Target, the UPF0235 protein UT36_C0004G0022 from unclassified Candidatus Peregrinibacteria: MDKTIPRYYRLKVIPKSSTTELVEIMSDGTLKIRVAAPPEKGKANAELIKFLSNHFGVLKTAITIVSGKSEPLKLIRITK

Starting design, a 69-residue minibinder: QNEENREIVKIFIELLIEIEKRMRDKENRDFVREQIELLEKLRDGEEVEEEMEIIITIVRIVLRIAANQ

Folding the sequences together gives this model.
């Protein structure tokens, strides 16, 4: 039986930036990402998901914020 | 089996609690606390076997964080 193996990433998100980009991969594997959107009303999360969709070449619906929706340290799941 | 998996998750939760206690960085400690709470929810769910892959992956991520402090 074929099972999809999702990939998980810890992110450190910096909102209210001038650009949206991957800044670095920290030594513990955390992806540091600046986001060109304010943190309020899910705006930073929407911009983050758009960036991740383009970066990993997956649909936005393949990206789930597993924990930390309102926090800078987020756990993200990406599935096919 | 689900009951075996619940016992395994219990062990993982105890491990994460120990890691939380030794985490130097408050932001990382809070992150680990969030993962403990998630594991407790998944342990108490009906089909813990279906969640074992995410549980193991979370533990792996937390261990990597701890190893890099």
């Amino acid at each position: 039986m074929d099972k999809t193996i999702p990939r998980y990433y810890r992110l450190k998100v910096i909102p209210k930036s001038s650009t949206t980009e991957l800044v670095e991969i920290m030594s513990d594997g955390t992806l540091k990402i600046r986001v060109a959107a304010p943190p309020e009303k899910g705006k930073a999360n929407a911009e983050l998901i758009k960036f991740l969709s383009n970066h990993f070449g997956v649909l936005k619906t393949a990206i789930t914020i597993v924990s930390g929706k309102s926090e800078p340290l987020k756990l993200i799941r990406i599935t096919k | 089996q689900n009951e075996e998996n619940r016992e395994i998750v219990k062990i993982f939760i105890e491990l994460l609690i120990e890691i939380e206690k030794r985490m130097r960085d408050k932001e990382n400690r809070d992150f680990v606390r969030e993962q403990i709470e998630l594991l407790e929810k998944l342990r108490d769910g009906e089909e813990v076997e279906e969640e074992m892959e995410i549980i193991i992956t979370i533990v792996r991520i937390v261990l990597r964080i701890a190893a890099n402090q």

The site lay across the target strands carrying Y8, R10, S67, L73 and L75, flanked by loops bearing the acidic D28 and E71. Binder helix 2 set F31 against target R10, L73 and L75, while helix 3 ran from target Y8 toward D28. All structures and outcomes here were predicted by a model, and none was measured in an experiment. Each step mutated the baseline, the best design up to that point.

Step 1 made E27Y and N28S in helix 2. E27 had formed a salt bridge with target K12 and rested on L73, and N28 had hydrogen-bonded to target R10. Predicted affinity fell sharply, and the baseline stood. The variant could not be placed reliably on the target. Losing either polar contact might have been responsible.

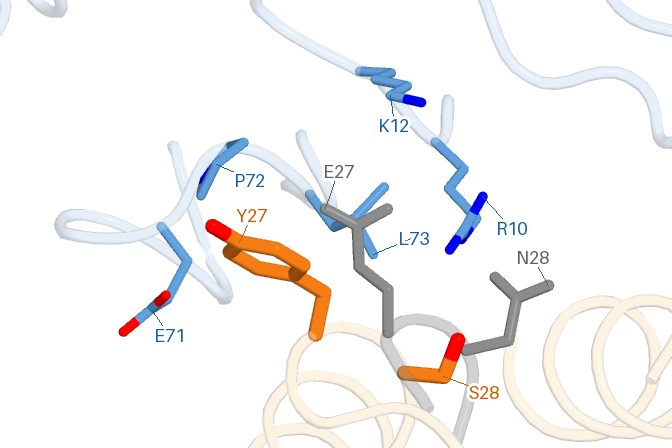
E27Y and N28S near target R10, K12 and L73, with old side chains in gray, new ones in orange and target residues in blue. Each close-up shows one of several predicted models, with close polar atoms joined by dashes; some don't hold up in repeat predictions, and the text doesn't count them.

Step 2 paired E27Q, at the same salt bridge to target K12, with L38F, at a helix 2 leucine that grazed target V66. The pair was expected to hurt and was dropped. Q27 only brushed target K12, P72 and L73, while F38 settled against V66. The cost could have come from the missing charge or the bulkier ring.

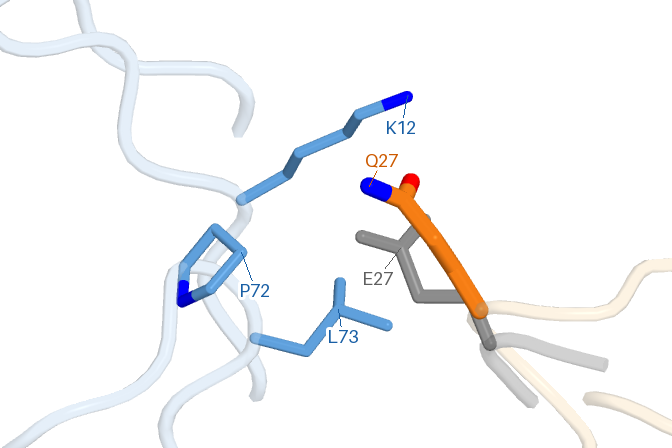
E27Q beside target K12, P72 and L73.

Step 3 introduced T57Q and N68H in helix 3, where T57 had lain against target Y8 and N68 against target D28. The modelled interface improved, and both mutations entered the baseline. Q57 stayed on Y8, while H68 contacted target S27 as well as D28 and hydrogen-bonded to the S27 backbone. That extra hold on the loop was a plausible reason, though neither mutation was tested alone.

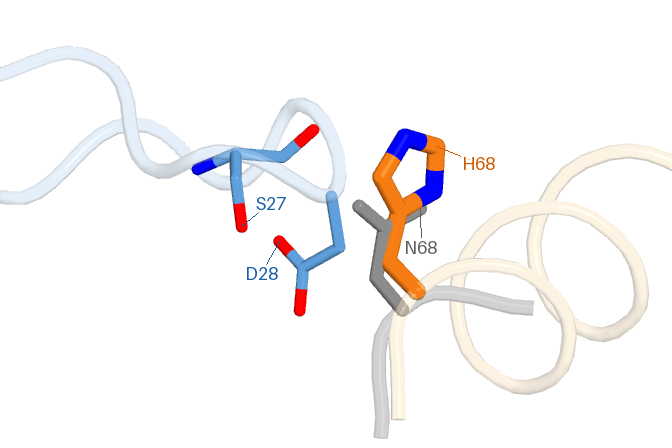
N68H beside target S27 and D28.

Step 4 tried I54W and Q57I. Both helix 3 residues had touched target Y8, and I54 had also reached target V66. The pair was predicted to destabilize the complex severely and was discarded. Both new side chains still met Y8, but the V66 contact vanished, as did those of binder E53 with target P6 and binder I65 with target D28. The large indole may have shifted the helix.

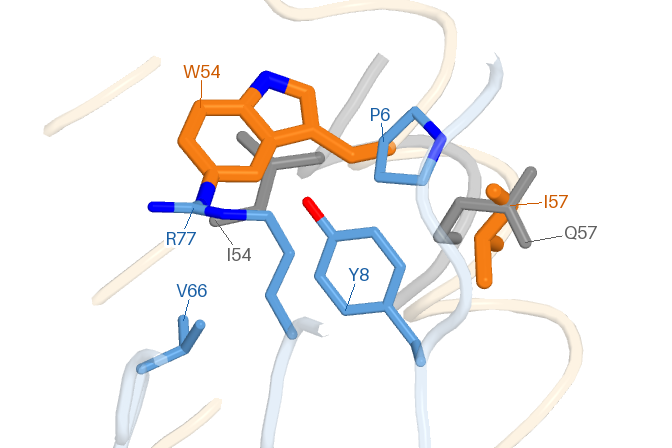
I54W and Q57I with target P6, Y8, V66 and R77.

Step 5 shortened two side chains with E34D and I65V. E34 had sat near the like charge of target E71, and I65 had touched target R10 and D28. Predicted affinity held about level, so the baseline remained. D34 met target S67, and V65 kept only R10. Binder F31 gained target L75, binder I54 gained target P6, and binder E53 moved from P6 to target I5. Reduced repulsion may have offset the lost loop contact.

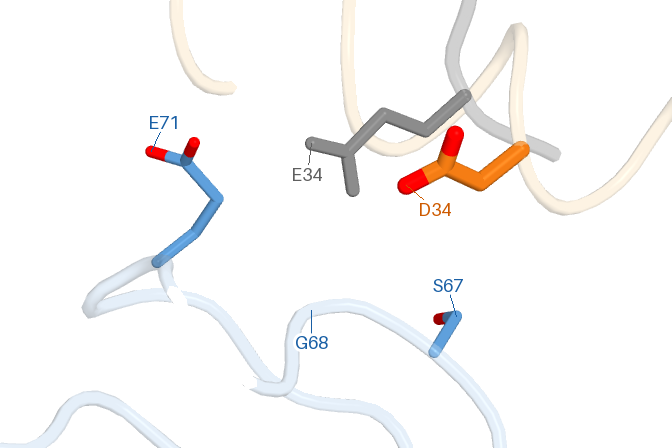
E34D near target S67, G68 and E71.

Step 6 combined F31H with I54W. In the baseline, F31 leaned on target R10 and L73, and I54 on target Y8 and V66. The modelled interface deteriorated badly, and neither mutation was kept. No dependable binding arrangement emerged. A polar imidazole probably suited the greasy patch less well than phenylalanine, but the tryptophan, shared with step 4, was equally suspect.

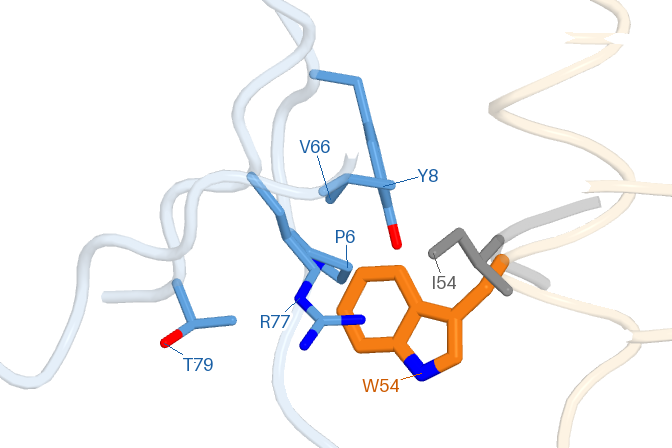
I54W laid onto the baseline pose, near target P6, Y8 and V66.

Step 7 brought in E53V and I65T, far apart on helix 3. E53 had touched target P6, and I65 target R10 and D28. Together they were expected to hurt greatly and were set aside. The binder's position became uncertain. Since the similarly shaped valine had been tolerated at 65 in step 5, threonine's polarity or the loss of E53 seemed likelier causes than size.

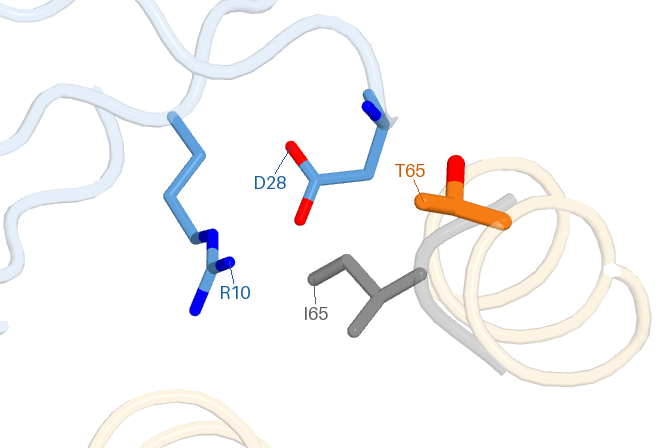
I65T superimposed on the baseline pose, with target R10 and D28.

Step 8 was the single mutation I61M, at a helix 3 residue resting on target Y8. Predicted affinity fell steeply, so I61 stayed. The model found no convincing placement for the variant. Methionine is also hydrophobic, which suggested that the compact, branched shape of isoleucine mattered here.

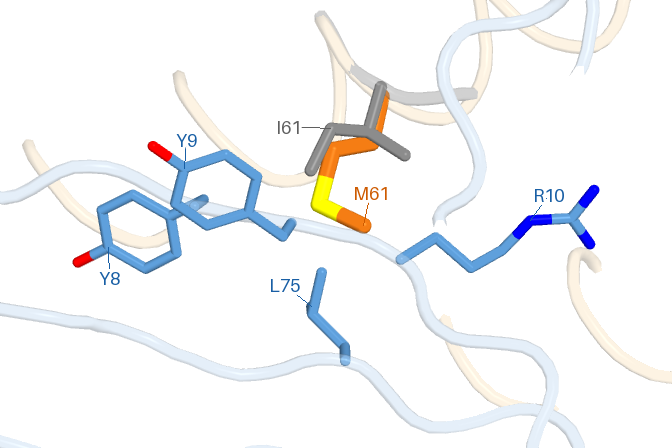
I61M laid onto the baseline pose, among target Y8, Y9, R10 and L75.

Step 9 made E34S, at the acid near target E71, and Q57Y, at the glutamine lying on target Y8. This was predicted to destabilize the complex strongly and was not adopted. S34 had no lasting target contact, and Y57 still lay on Y8. The contacts did not explain so large a drop, although a rigid ring at 57 may have fitted poorly.

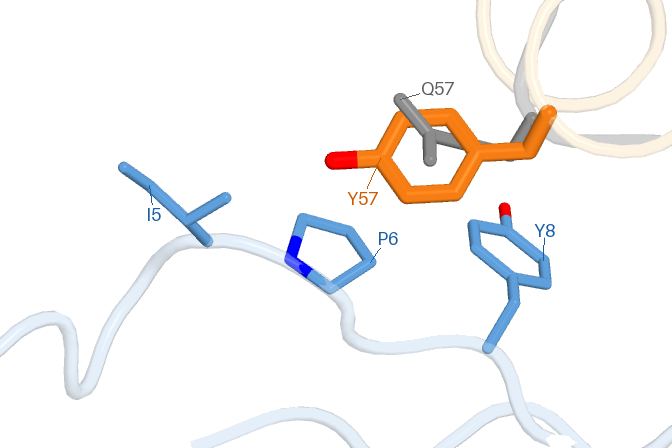
Q57Y beside target I5, P6 and Y8.

Step 10 changed two helix 3 isoleucines through I58V and I61D. I58 had contacted target L75, and I61 target Y8. The modelled interface deteriorated greatly, leaving the baseline as it was. No trustworthy pose remained. Burying a carboxylate at 61, already sensitive in step 8, was the likelier cause, though trimming 58 could have contributed.

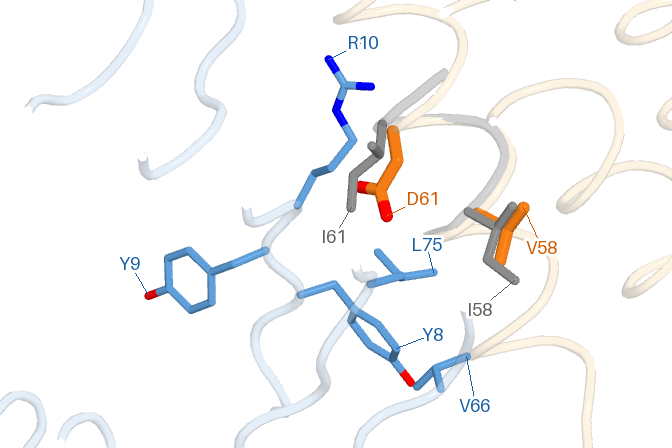
I61D and I58V overlaid on the baseline pose, with target Y8, Y9, R10 and L75.

Step 11 joined L38F to the charge reversal E53K. L38 had skimmed target V66, and E53 had rested on target P6. A large fall in predicted affinity ruled the pair out. With the binder's placement unresolved, the cause stayed open, and both positions had figured in earlier losing pairs.

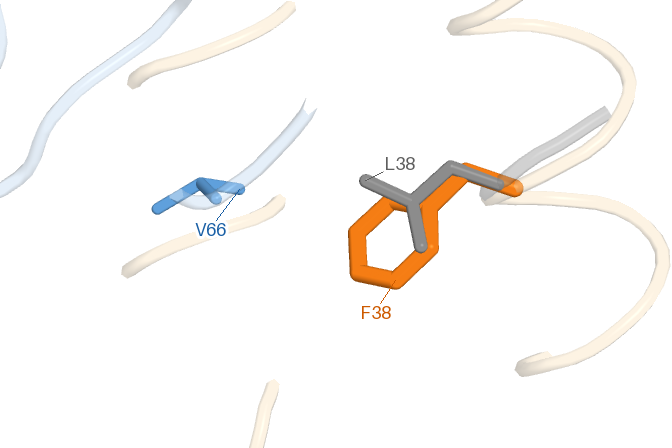
L38F laid onto the baseline pose, beside target V66.

Step 12 tested I54S alone, replacing the isoleucine that touched target Y8 and V66. The mutation was predicted to stabilize the complex and was carried forward. S54 stayed against Y8 and hydrogen-bonded to it. Binder Q57 gained hydrogen bonds to the backbone of target P6 and Y8, and binder F31 reached target L75, while binder E53 left P6. A small polar residue probably let the helix sit closer to the strand, consistent with the poor showing of both variants with tryptophan here.

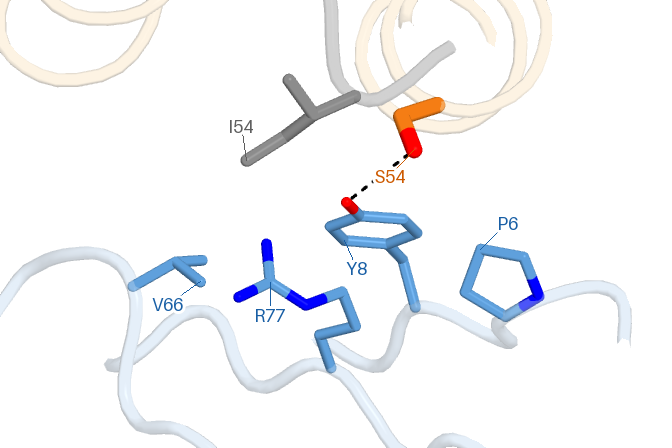
I54S with target P6, Y8, V66 and R77.

Step 13 made N28T, at the asparagine hydrogen-bonded to target R10. It was expected to hurt severely, and N28 was retained. The variant had no well-defined position on the target. Threonine's shorter reach probably could not reproduce the amide's bond to the arginine, which would also fit the serine in step 1.

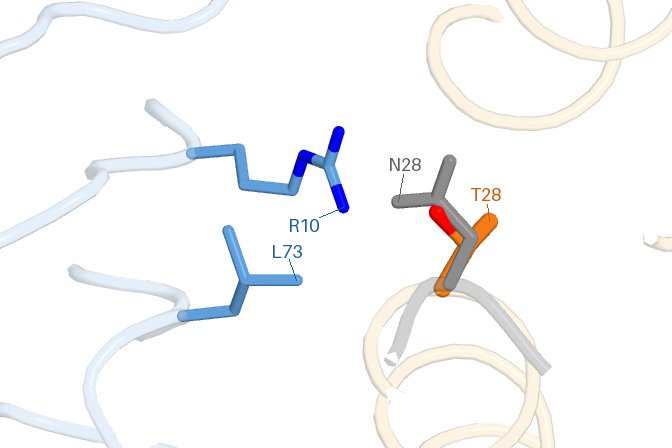
N28T superimposed on the baseline pose, near target R10 and L73.

Step 14 introduced R64Y, where the helix 3 arginine had lain against target D28. The modelled interface deteriorated sharply, and the mutation was dropped. No reliable complex was obtained. A flexible, positive side chain presumably suited this acidic loop better than a stiff, neutral ring.

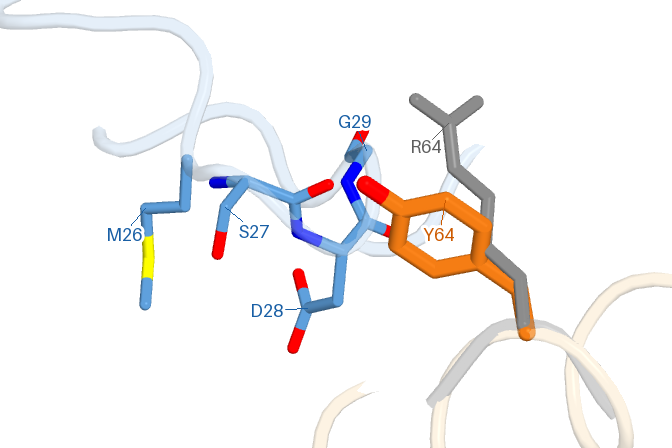
R64Y laid onto the baseline pose, by target M26, S27, D28 and G29.

Step 15 made K10R in binder helix 1, at a lysine with no persistent target contact. Predicted affinity was essentially unchanged, and the baseline kept its lysine. The arginine found no partner either, as expected for a conservative swap away from the interface.

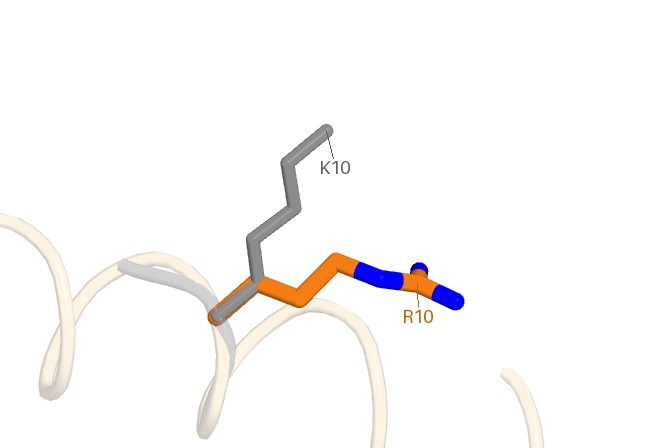
Binder K10R, with no target residue close enough to draw.

Step 16 combined N28Q and H68Y. N28 had bonded to target R10, while H68 had touched target S27 and D28 and bonded to the S27 backbone. The pair was predicted to destabilize the complex heavily and went no further. The pose was too uncertain to read. Either longer side chain could have misplaced a hydrogen bond, and every replacement of N28 had now accompanied a large loss.

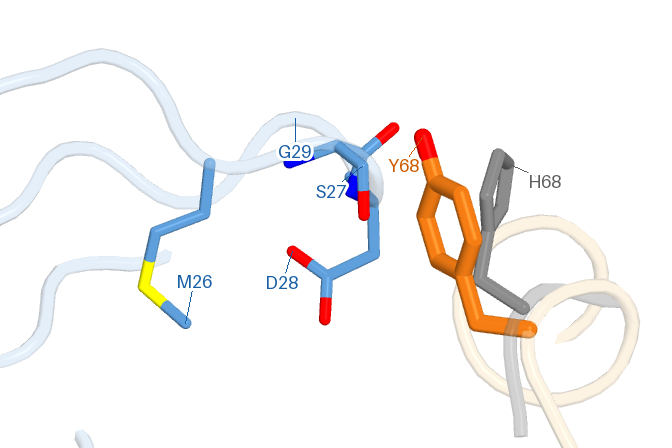
H68Y overlaid on the baseline pose, by target M26, S27, D28 and G29.

Step 17 applied Q35A to the helix 2 glutamine that hydrogen-bonded to target S67. It was expected neither to help nor to hurt appreciably, so Q35 remained. A35 made no sustained contact and binder I65 lost target D28, but binder E34 picked up a hydrogen bond to S67. The neighbor may have compensated for the missing amide.

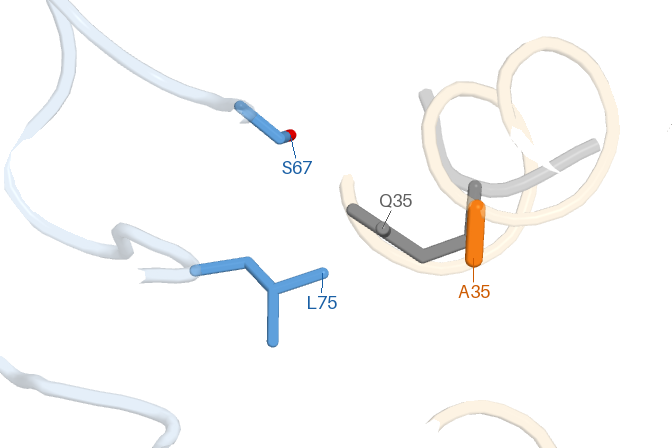
Q35A near target S67 and L75.

Step 18 paired L38F with I65M. In this baseline L38 just brushed target L75, and I65 touched target R10 and D28. Predicted affinity fell, and the pair was rejected. F38 met target V66, while M65 kept R10 but lost D28. Binder E34 and I61 gained contacts with target S67 and R10, respectively. Those additions did not account for the decline, but L38F had now appeared in three losing pairs, hinting that its bulk was unwelcome.

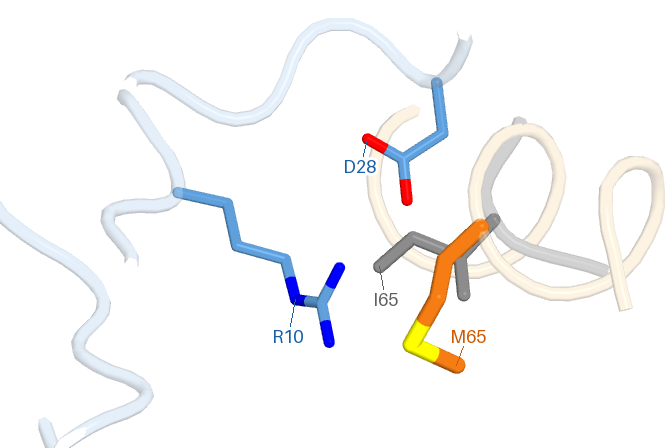
I65M beside target R10 and D28.

Step 19 made E27A and D30K in helix 2. By then E27 only rested on target L73, without its earlier salt bridge, and D30 had no stable target partner. Predicted affinity rose, and the pair became part of the baseline. A27 scarcely reached L73, while K30 lay against target E71 and formed a salt bridge with it. Binder R64 gained target G29, and binder E34 lost a hydrogen bond to the backbone of target G68. Better charge matching near E71 was the likely reason, though the two mutations were not separated.

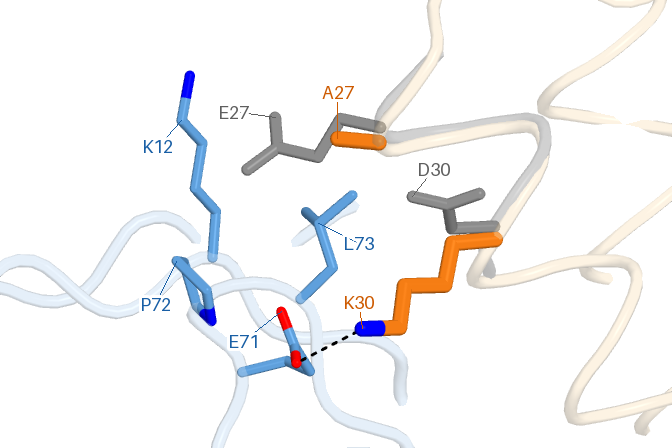
E27A and D30K with target K12, E71, P72 and L73.

The best design carried E27A, D30K, I54S, T57Q and N68H, and its modelled interface was far better than that of the start: QNEENREIVKIFIELLIEIEKRMRDKANRKFVREQIELLEKLRDGEEVEEEMESIIQIVRIVLRIAAHQ

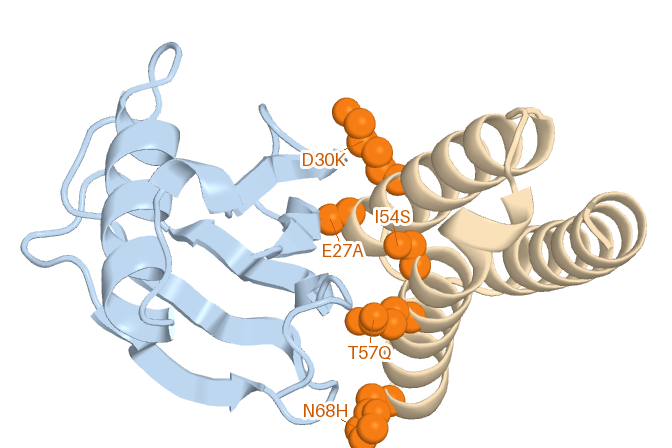
The whole final complex, with the target in pale blue, the binder in pale orange and side chains that differ from the start as orange spheres.

On helix 3, the predictions favored surrounding target Y8 with a small hydrogen-bonding serine at 54, a glutamine at 57 able to reach the backbone of target P6 and Y8, and branched hydrophobes at 58 and 61. Farther along, they favored I65 against target R10, with a positive R64 and a hydrogen-bonding H68 on the target's S27–G29 loop. On helix 2, they favored the short amide of N28 for target R10, the ring of F31 over target R10, L73 and L75, and a lysine at 30 facing target E71, together with alanine at 27. Binder Q35 and the original salt bridge to target K12 appeared dispensable.

The clearest things to avoid, each a large predicted loss on its own, were threonine at binder position 28, methionine at 61 and tyrosine at 64. Aromatic bulk at 38, 54, 57 or 68, polar replacements at 31, 61 or 65, and removal of the acid at 53 were also disfavored, though only on the evidence of paired mutations.